# Recognizing a PqqD family protein with an antibody Fv

A surface that mixes greasy side chains with exposed backbone poses a double problem: a binder must cover the nonpolar parts while replacing the hydrogen bonds that the polar parts made with water. This PqqD family protein from Micrococcus presented such a site, formed mainly by helices and an adjoining loop. All structures and binding effects described here were predicted by computer, and none was measured in a laboratory.

Target sequence: MTSAELWTVSPTCAWVEIPQDNDVVVMSFADHQPLTLSPVGALIWSVLVEDRTSDESMLDPPLTPLSTGQIITEVAARVCEQPETVSDGVTAFLEQLERAGILSRSAPE

Starting Fv: VH: QVQLQQPGAELVKPGASVKLSCKASGYTNTNLDTNWVKQRPGQGLEWIGNIVSNDGFIHYNEKFKNKATLTVDTSSSTAYMQLSSLTSDDSAVYYCANNENGVLYWGQGTLVTVSA VL: DIVMTQAAPSVPVTPGESVSISCRSSKSFVDRNRETRLYWFLQRPGQSPQLLIYRVSDRFSGVPDRFSGSGSGTAFTLRISRVEAEDVGVYYCLQEGYLHNTFGAGTKLELK

Numbering runs sequentially along each chain rather than following an antibody scheme. Binder residues are marked heavy-chain or light-chain, and the rest belong to the target.

At the outset, heavy-chain CDR-H1 and CDR-H2 lay along the target's loop from Leu35 to Ser38. Heavy-chain Phe57 and light-chain Tyr98 rested against the neighboring helices. Each candidate was built from the current lead, initially this Fv, and compared with it.

## Heavy-chain D55I and light-chain R34W

The D55I/R34W pair was flagged for a possible loss of affinity, and the lead stood. Heavy-chain Asp55, in CDR-H2, had hydrogen-bonded to the side chain and backbone of Ser38, whereas light-chain Arg34, in CDR-L1, had only grazed Asn22 and Pro39. Isoleucine cannot supply those bonds, which may explain the loss, but the candidate could not be placed reliably on the target.

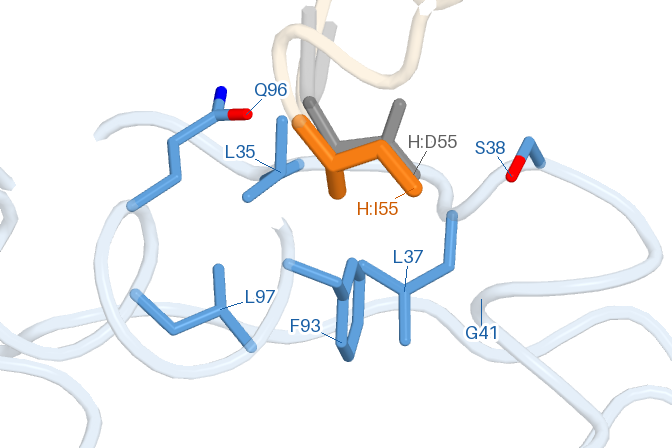
Heavy-chain D55I is laid onto the earlier design's pose near Leu37, Ser38 and Phe93, with the old side chain gray, the new one orange and target residues blue. Each close-up shows one of several predicted models, with close polar atoms joined by dashes; some don't hold up in repeat predictions, and the text doesn't count them.

## Heavy-chain F57Y and light-chain R34K

With F57Y/R34K applied, predicted binding was enhanced, and this candidate became the lead. Heavy-chain Tyr57 covered Val40, Ile44 and Gly89 just as phenylalanine had, while light-chain Lys34 made no lasting contact. Elsewhere, heavy-chain Ile58 reached Ala92, and the backbone of light-chain Arg32 bonded to Asn22. A subtle reseating may have helped, though the swapped residues' own contacts did not explain the gain.

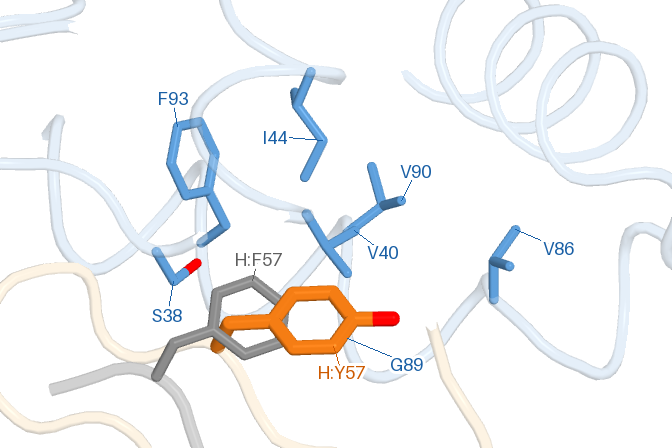
Heavy-chain F57Y is shown with target Val40, Ile44 and Gly89.

## Heavy-chain Y57L and I58V

With Y57L/I58V in place, the target was expected to be engaged far worse than by the current lead, which was kept. Both CDR-H2 side chains shrank, removing the ring over Val40 and Gly89 and shortening the residue beside Ala92. No dependable binding geometry emerged. Glycine leaves a flat stretch on a helix, which leucine may cover less well than a ring does.

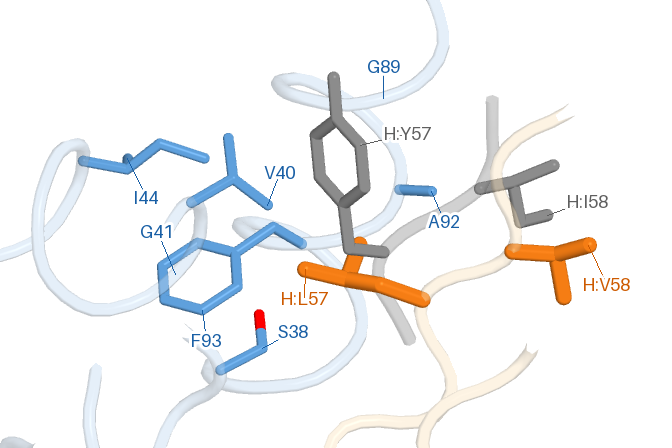
Heavy-chain Y57L/I58V is shown with target Val40, Ile44, Gly89 and Ala92.

## Heavy-chain T30N and D55E

The computed effect of T30N/D55E was favorable, and both swaps were carried forward. Heavy-chain residue 30, previously free of the target, now brushed Gln33 and Pro34. Heavy-chain Glu55 retained aspartate's bonds to Ser38 and its packing against Leu37 and Phe93. Ser38 sits just before a helix begins, where a carboxylate is generally welcome, and the longer side chain may have reached it more comfortably. Neighboring contacts were both gained and lost, so the cause remained uncertain.

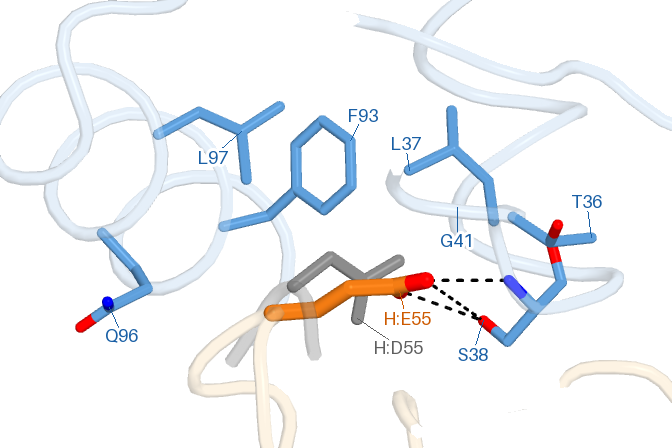
Heavy-chain D55E is shown with target Leu37, Ser38 and Phe93.

## Heavy-chain N29G and N30R

N29G/N30R carried a predicted loss of affinity and was set aside. In CDR-H1, heavy-chain Arg30 turned a glancing contact into a salt bridge with the target's Asp31 and a bond to the backbone of Gln33. Heavy-chain Gly29 gave up a faint touch on Thr36, and light-chain Asp1 came near the like-charged Glu81. That repulsion, or a more flexible loop, may have outweighed the salt bridge.

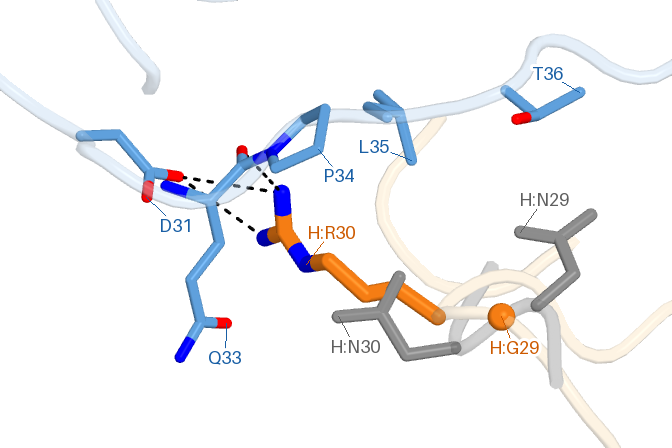
Heavy-chain N29G/N30R is shown with target Asp31, Gln33 and Thr36.

## Heavy-chain E55D and Y57K

Once E55D/Y57K was applied, modelled binding was greatly reduced, leaving the lead unchanged. The candidate's position on the target was too uncertain to assign contacts. Heavy-chain Asp55 had bonded to Ser38 in earlier leads, so suspicion fell mainly on heavy-chain Lys57, which put a flexible, charged chain where a ring had covered Val40 and Gly89.

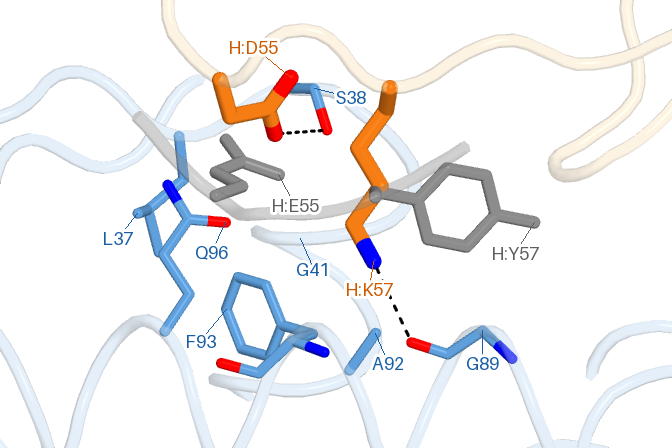
Heavy-chain E55D/Y57K is shown with target Ser38, Gly89 and Phe93.

## Heavy-chain N29D and Y57V

Bearing N29D/Y57V, the Fv was predicted to engage the target less well than the current lead, and it was dropped. Heavy-chain Asp29 settled more closely against Thr36 than asparagine had. Heavy-chain Val57, however, left Val40 and Gly89 and touched Phe93 instead. Valine was probably too short to span the patch that tyrosine had covered.

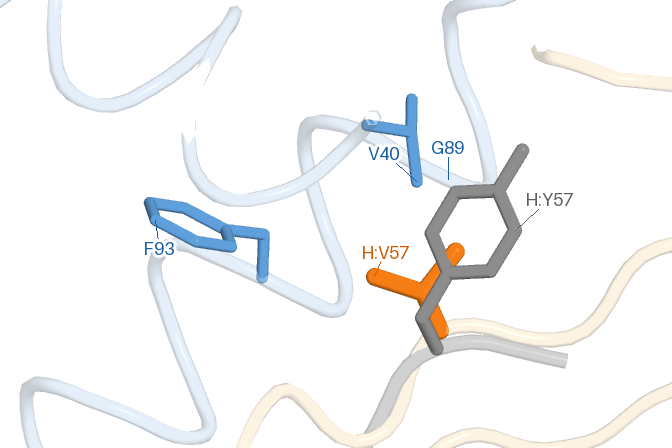
Heavy-chain Y57V is shown with target Val40, Gly89 and Phe93.

## Heavy-chain Y57W and N99R

Y57W/N99R was computed to favor binding and became the lead. Heavy-chain Trp57 kept Val40 and Gly89 and extended to Ile44, Val86 and Val90, its broad indole bridging two helices. In CDR-H3, heavy-chain Arg99 lay against Pro39, where asparagine had made no lasting contact. Light-chain Asn33 also gained a bond to the backbone of Pro19, while light-chain Leu99 left Val86. Wider nonpolar burial was a plausible cause, although neither swap was tested alone.

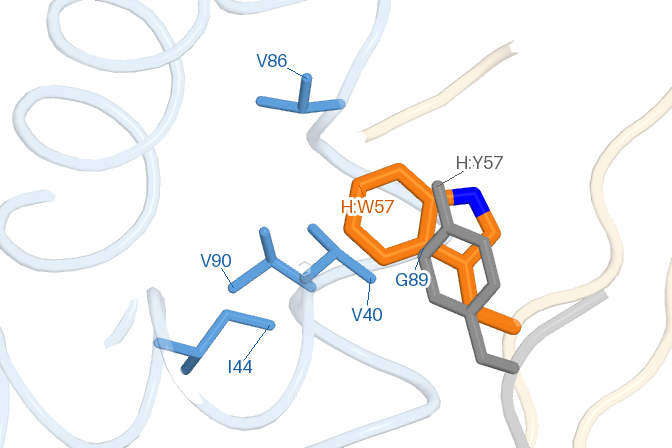
Heavy-chain Y57W is shown with target Val40, Ile44, Val86, Gly89 and Val90.

## Heavy-chain N31F and G56F

N31F/G56F was flagged for a large predicted loss of affinity and was not adopted. Heavy-chain Asn31 had touched Leu35 and bonded to the backbone of Thr36, whereas phenylalanine lay along Thr36, Leu37 and Ser38 without that bond. Heavy-chain Gly56 had skimmed Ala92 and Gln96, but its replacement found no stable partner. Heavy-chain Asn29 also lost its hold on Thr36, suggesting that the added bulk had shifted the loops.

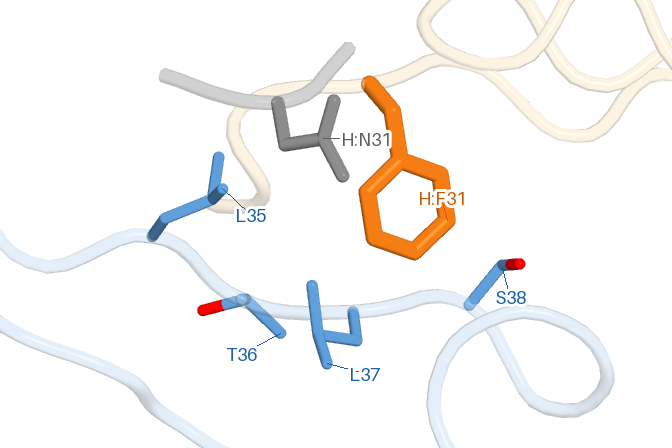
Heavy-chain N31F is shown with target Leu35, Thr36, Leu37 and Ser38.

## Heavy-chain N31D and light-chain N33A

With N31D/N33A applied, predicted binding was roughly maintained, and the lead stayed. Heavy-chain Asp31 kept Leu35 but lost the bond to Thr36. Light-chain Ala33 merely rested against Asn22, surrendering hydrogen bonds to that residue and Pro19. New contacts from light-chain Arg32 to Asn22 may have compensated. The lost bonds thus appeared dispensable in this setting.

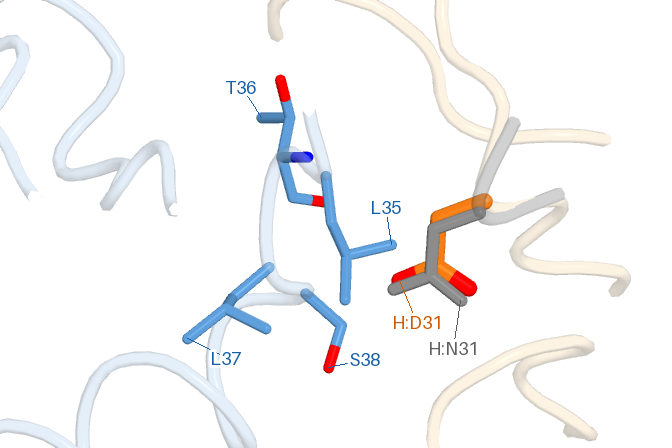
Heavy-chain N31D is shown with target Leu35 and Thr36.

## Heavy-chain N31H and light-chain Y98L

With N31H/Y98L in place, modelled engagement fell below that of the current lead, which was retained. Heavy-chain His31 preserved the Thr36 bond but moved off Leu35. In CDR-L3, light-chain Leu98 kept tyrosine's contacts with Pro39, Leu43 and Val79 but missed Val40. Heavy-chain Asn29 again released Thr36, and light-chain Arg32 lost a salt bridge to Glu17. Either swap could have disturbed the fit.

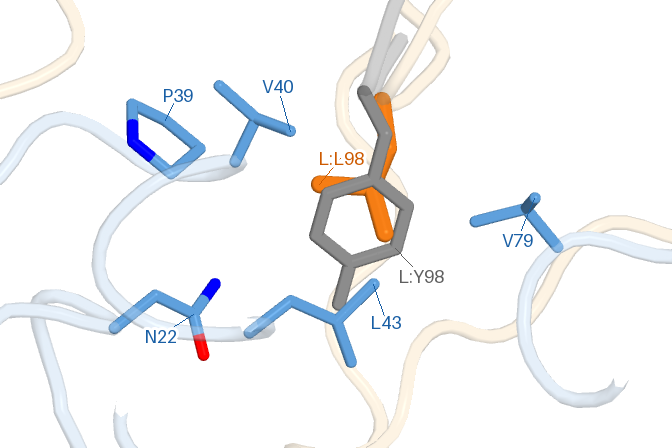
Light-chain Y98L is shown with target Pro39, Val40, Leu43 and Val79.

## Heavy-chain G56Y and light-chain Y98H

The computed effect of G56Y/Y98H was strongly unfavorable, and neither swap was kept. Heavy-chain Tyr56 lost glycine's faint contacts with Ala92 and Gln96 and made no lasting new ones. Light-chain His98 held Leu43 and Val79 but let go of Pro39 and Val40. The smaller, more polar ring probably suited this greasy patch poorly, and replacing glycine may have strained CDR-H2.

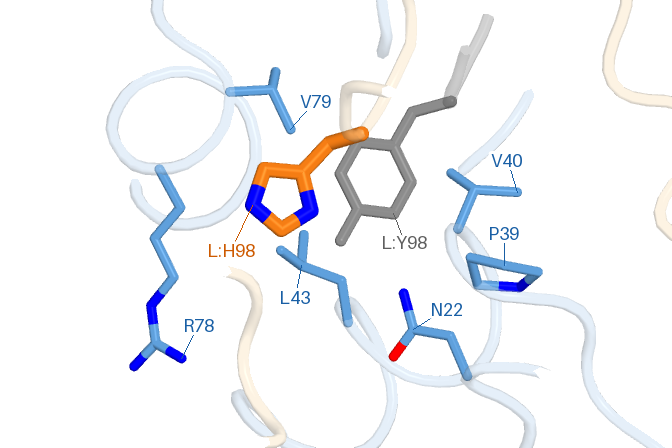
Light-chain Y98H is shown with target Pro39, Val40, Leu43 and Val79.

## Light-chain R32S and L99W

R32S/L99W pointed to a possible loss of affinity, so the lead remained. Light-chain Trp99 exchanged leucine's contact with Glu81 for packing against Val40, Val86 and Gly89 and a bond to the backbone of Thr85. Light-chain Ser32 kept Leu43 but forfeited the Glu17 salt bridge, the Asn22 bond and contact with Ala42. These losses may have outweighed the added packing, or the new indole may have crowded a patch already occupied by heavy-chain Trp57.

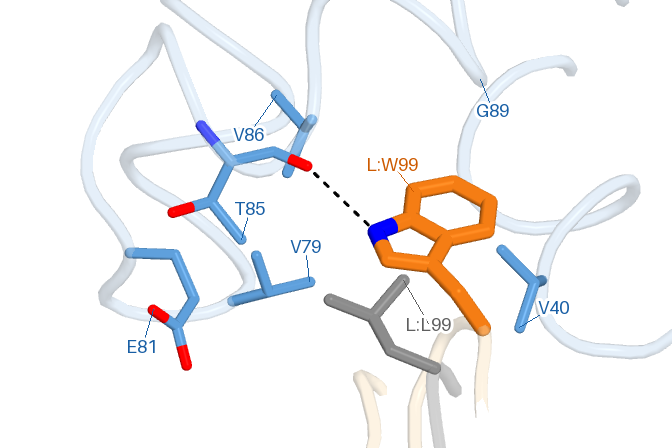
Light-chain L99W is shown with target Val40, Thr85, Val86 and Gly89.

## Heavy-chain N54I and E55T

After N54I/E55T, predicted binding was sharply reduced, and the candidate was discarded. Heavy-chain Ile54 touched Leu35 as asparagine had. Heavy-chain Thr55 still met Phe93 but lost glutamate's hydrogen bonds to Ser38 and its backbone bond to Phe93. As with the earlier isoleucine at position 55, the missing carboxylate offered a likely explanation.

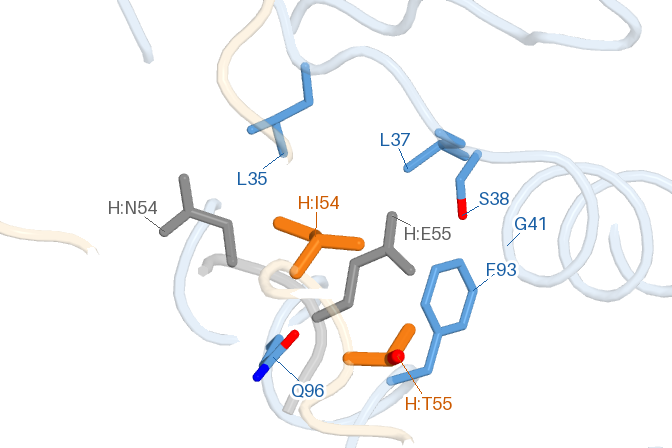
Heavy-chain N54I/E55T is shown with target Leu35, Ser38 and Phe93.

## Heavy-chain N31V and G56L

With N31V/G56L, the target was expected to be held far less well than by the current lead, which stood. Heavy-chain Val31 touched Thr36 but lost the bond to its backbone and the contact with Leu35. Heavy-chain Leu56 reached Gln96, while heavy-chain Asn29 lost its own Thr36 bond. Every replacement of heavy-chain Gly56 had accompanied a large predicted loss, suggesting a need for glycine's small size or backbone freedom.

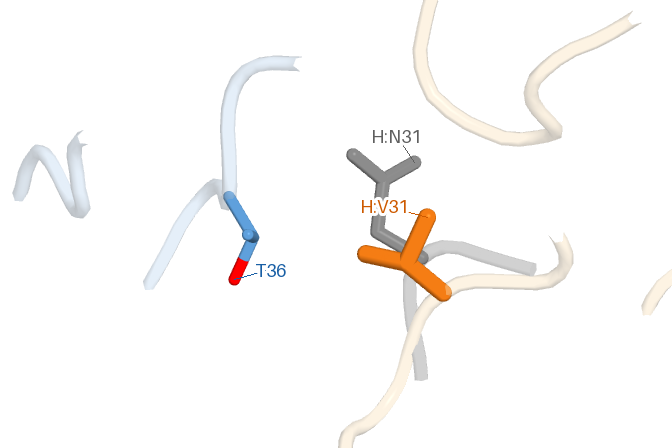
Heavy-chain N31V is shown beside target Thr36, with the old binder laid onto the new pose.

## What the site asked of a binder

The best design overall was the Y57W/N99R candidate, which differed from the start by heavy-chain T30N/D55E/F57W/N99R and light-chain R34K. Its predicted binding was far better than the starting Fv's, and its interface was modelled with confidence.

Final Fv: VH: QVQLQQPGAELVKPGASVKLSCKASGYTNNNLDTNWVKQRPGQGLEWIGNIVSNEGWIHYNEKFKNKATLTVDTSSSTAYMQLSSLTSDDSAVYYCANRENGVLYWGQGTLVTVSA VL: DIVMTQAAPSVPVTPGESVSISCRSSKSFVDRNKETRLYWFLQRPGQSPQLLIYRVSDRFSGVPDRFSGSGSGTAFTLRISRVEAEDVGVYYCLQEGYLHNTFGAGTKLELK

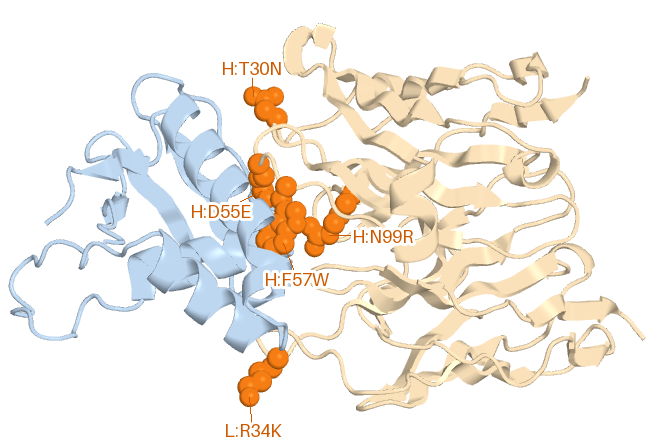
The final complex is shown with the target pale blue, the binder pale orange and the side chains that differ from the start as orange spheres.

Because swaps came in pairs, the preferences at individual positions remained inferences. The predictions favored a broad aromatic at heavy-chain 57, with tryptophan covering Val40, Ile44, Val86, Gly89 and Val90. They favored a carboxylate at heavy-chain 55 to bond with Ser38, and glycine between the two. Around this core, they supported tyrosine at light-chain 98 over Pro39, Val40, Leu43 and Val79, and small polar residues at heavy-chain 29 to 31 along the target's loop. Arginine appeared to suit both light-chain 32, opposite Glu17, and heavy-chain 99, beside Pro39.

The predictions argued against aliphatic or charged residues at heavy-chain 57, removal of the acid at 55, added bulk at 56, and large or greasy residues at 31. They also disfavored shrinking light-chain Tyr98 or Arg32. A new salt bridge or extra packing was no guarantee of better predicted binding when contacts elsewhere were disturbed.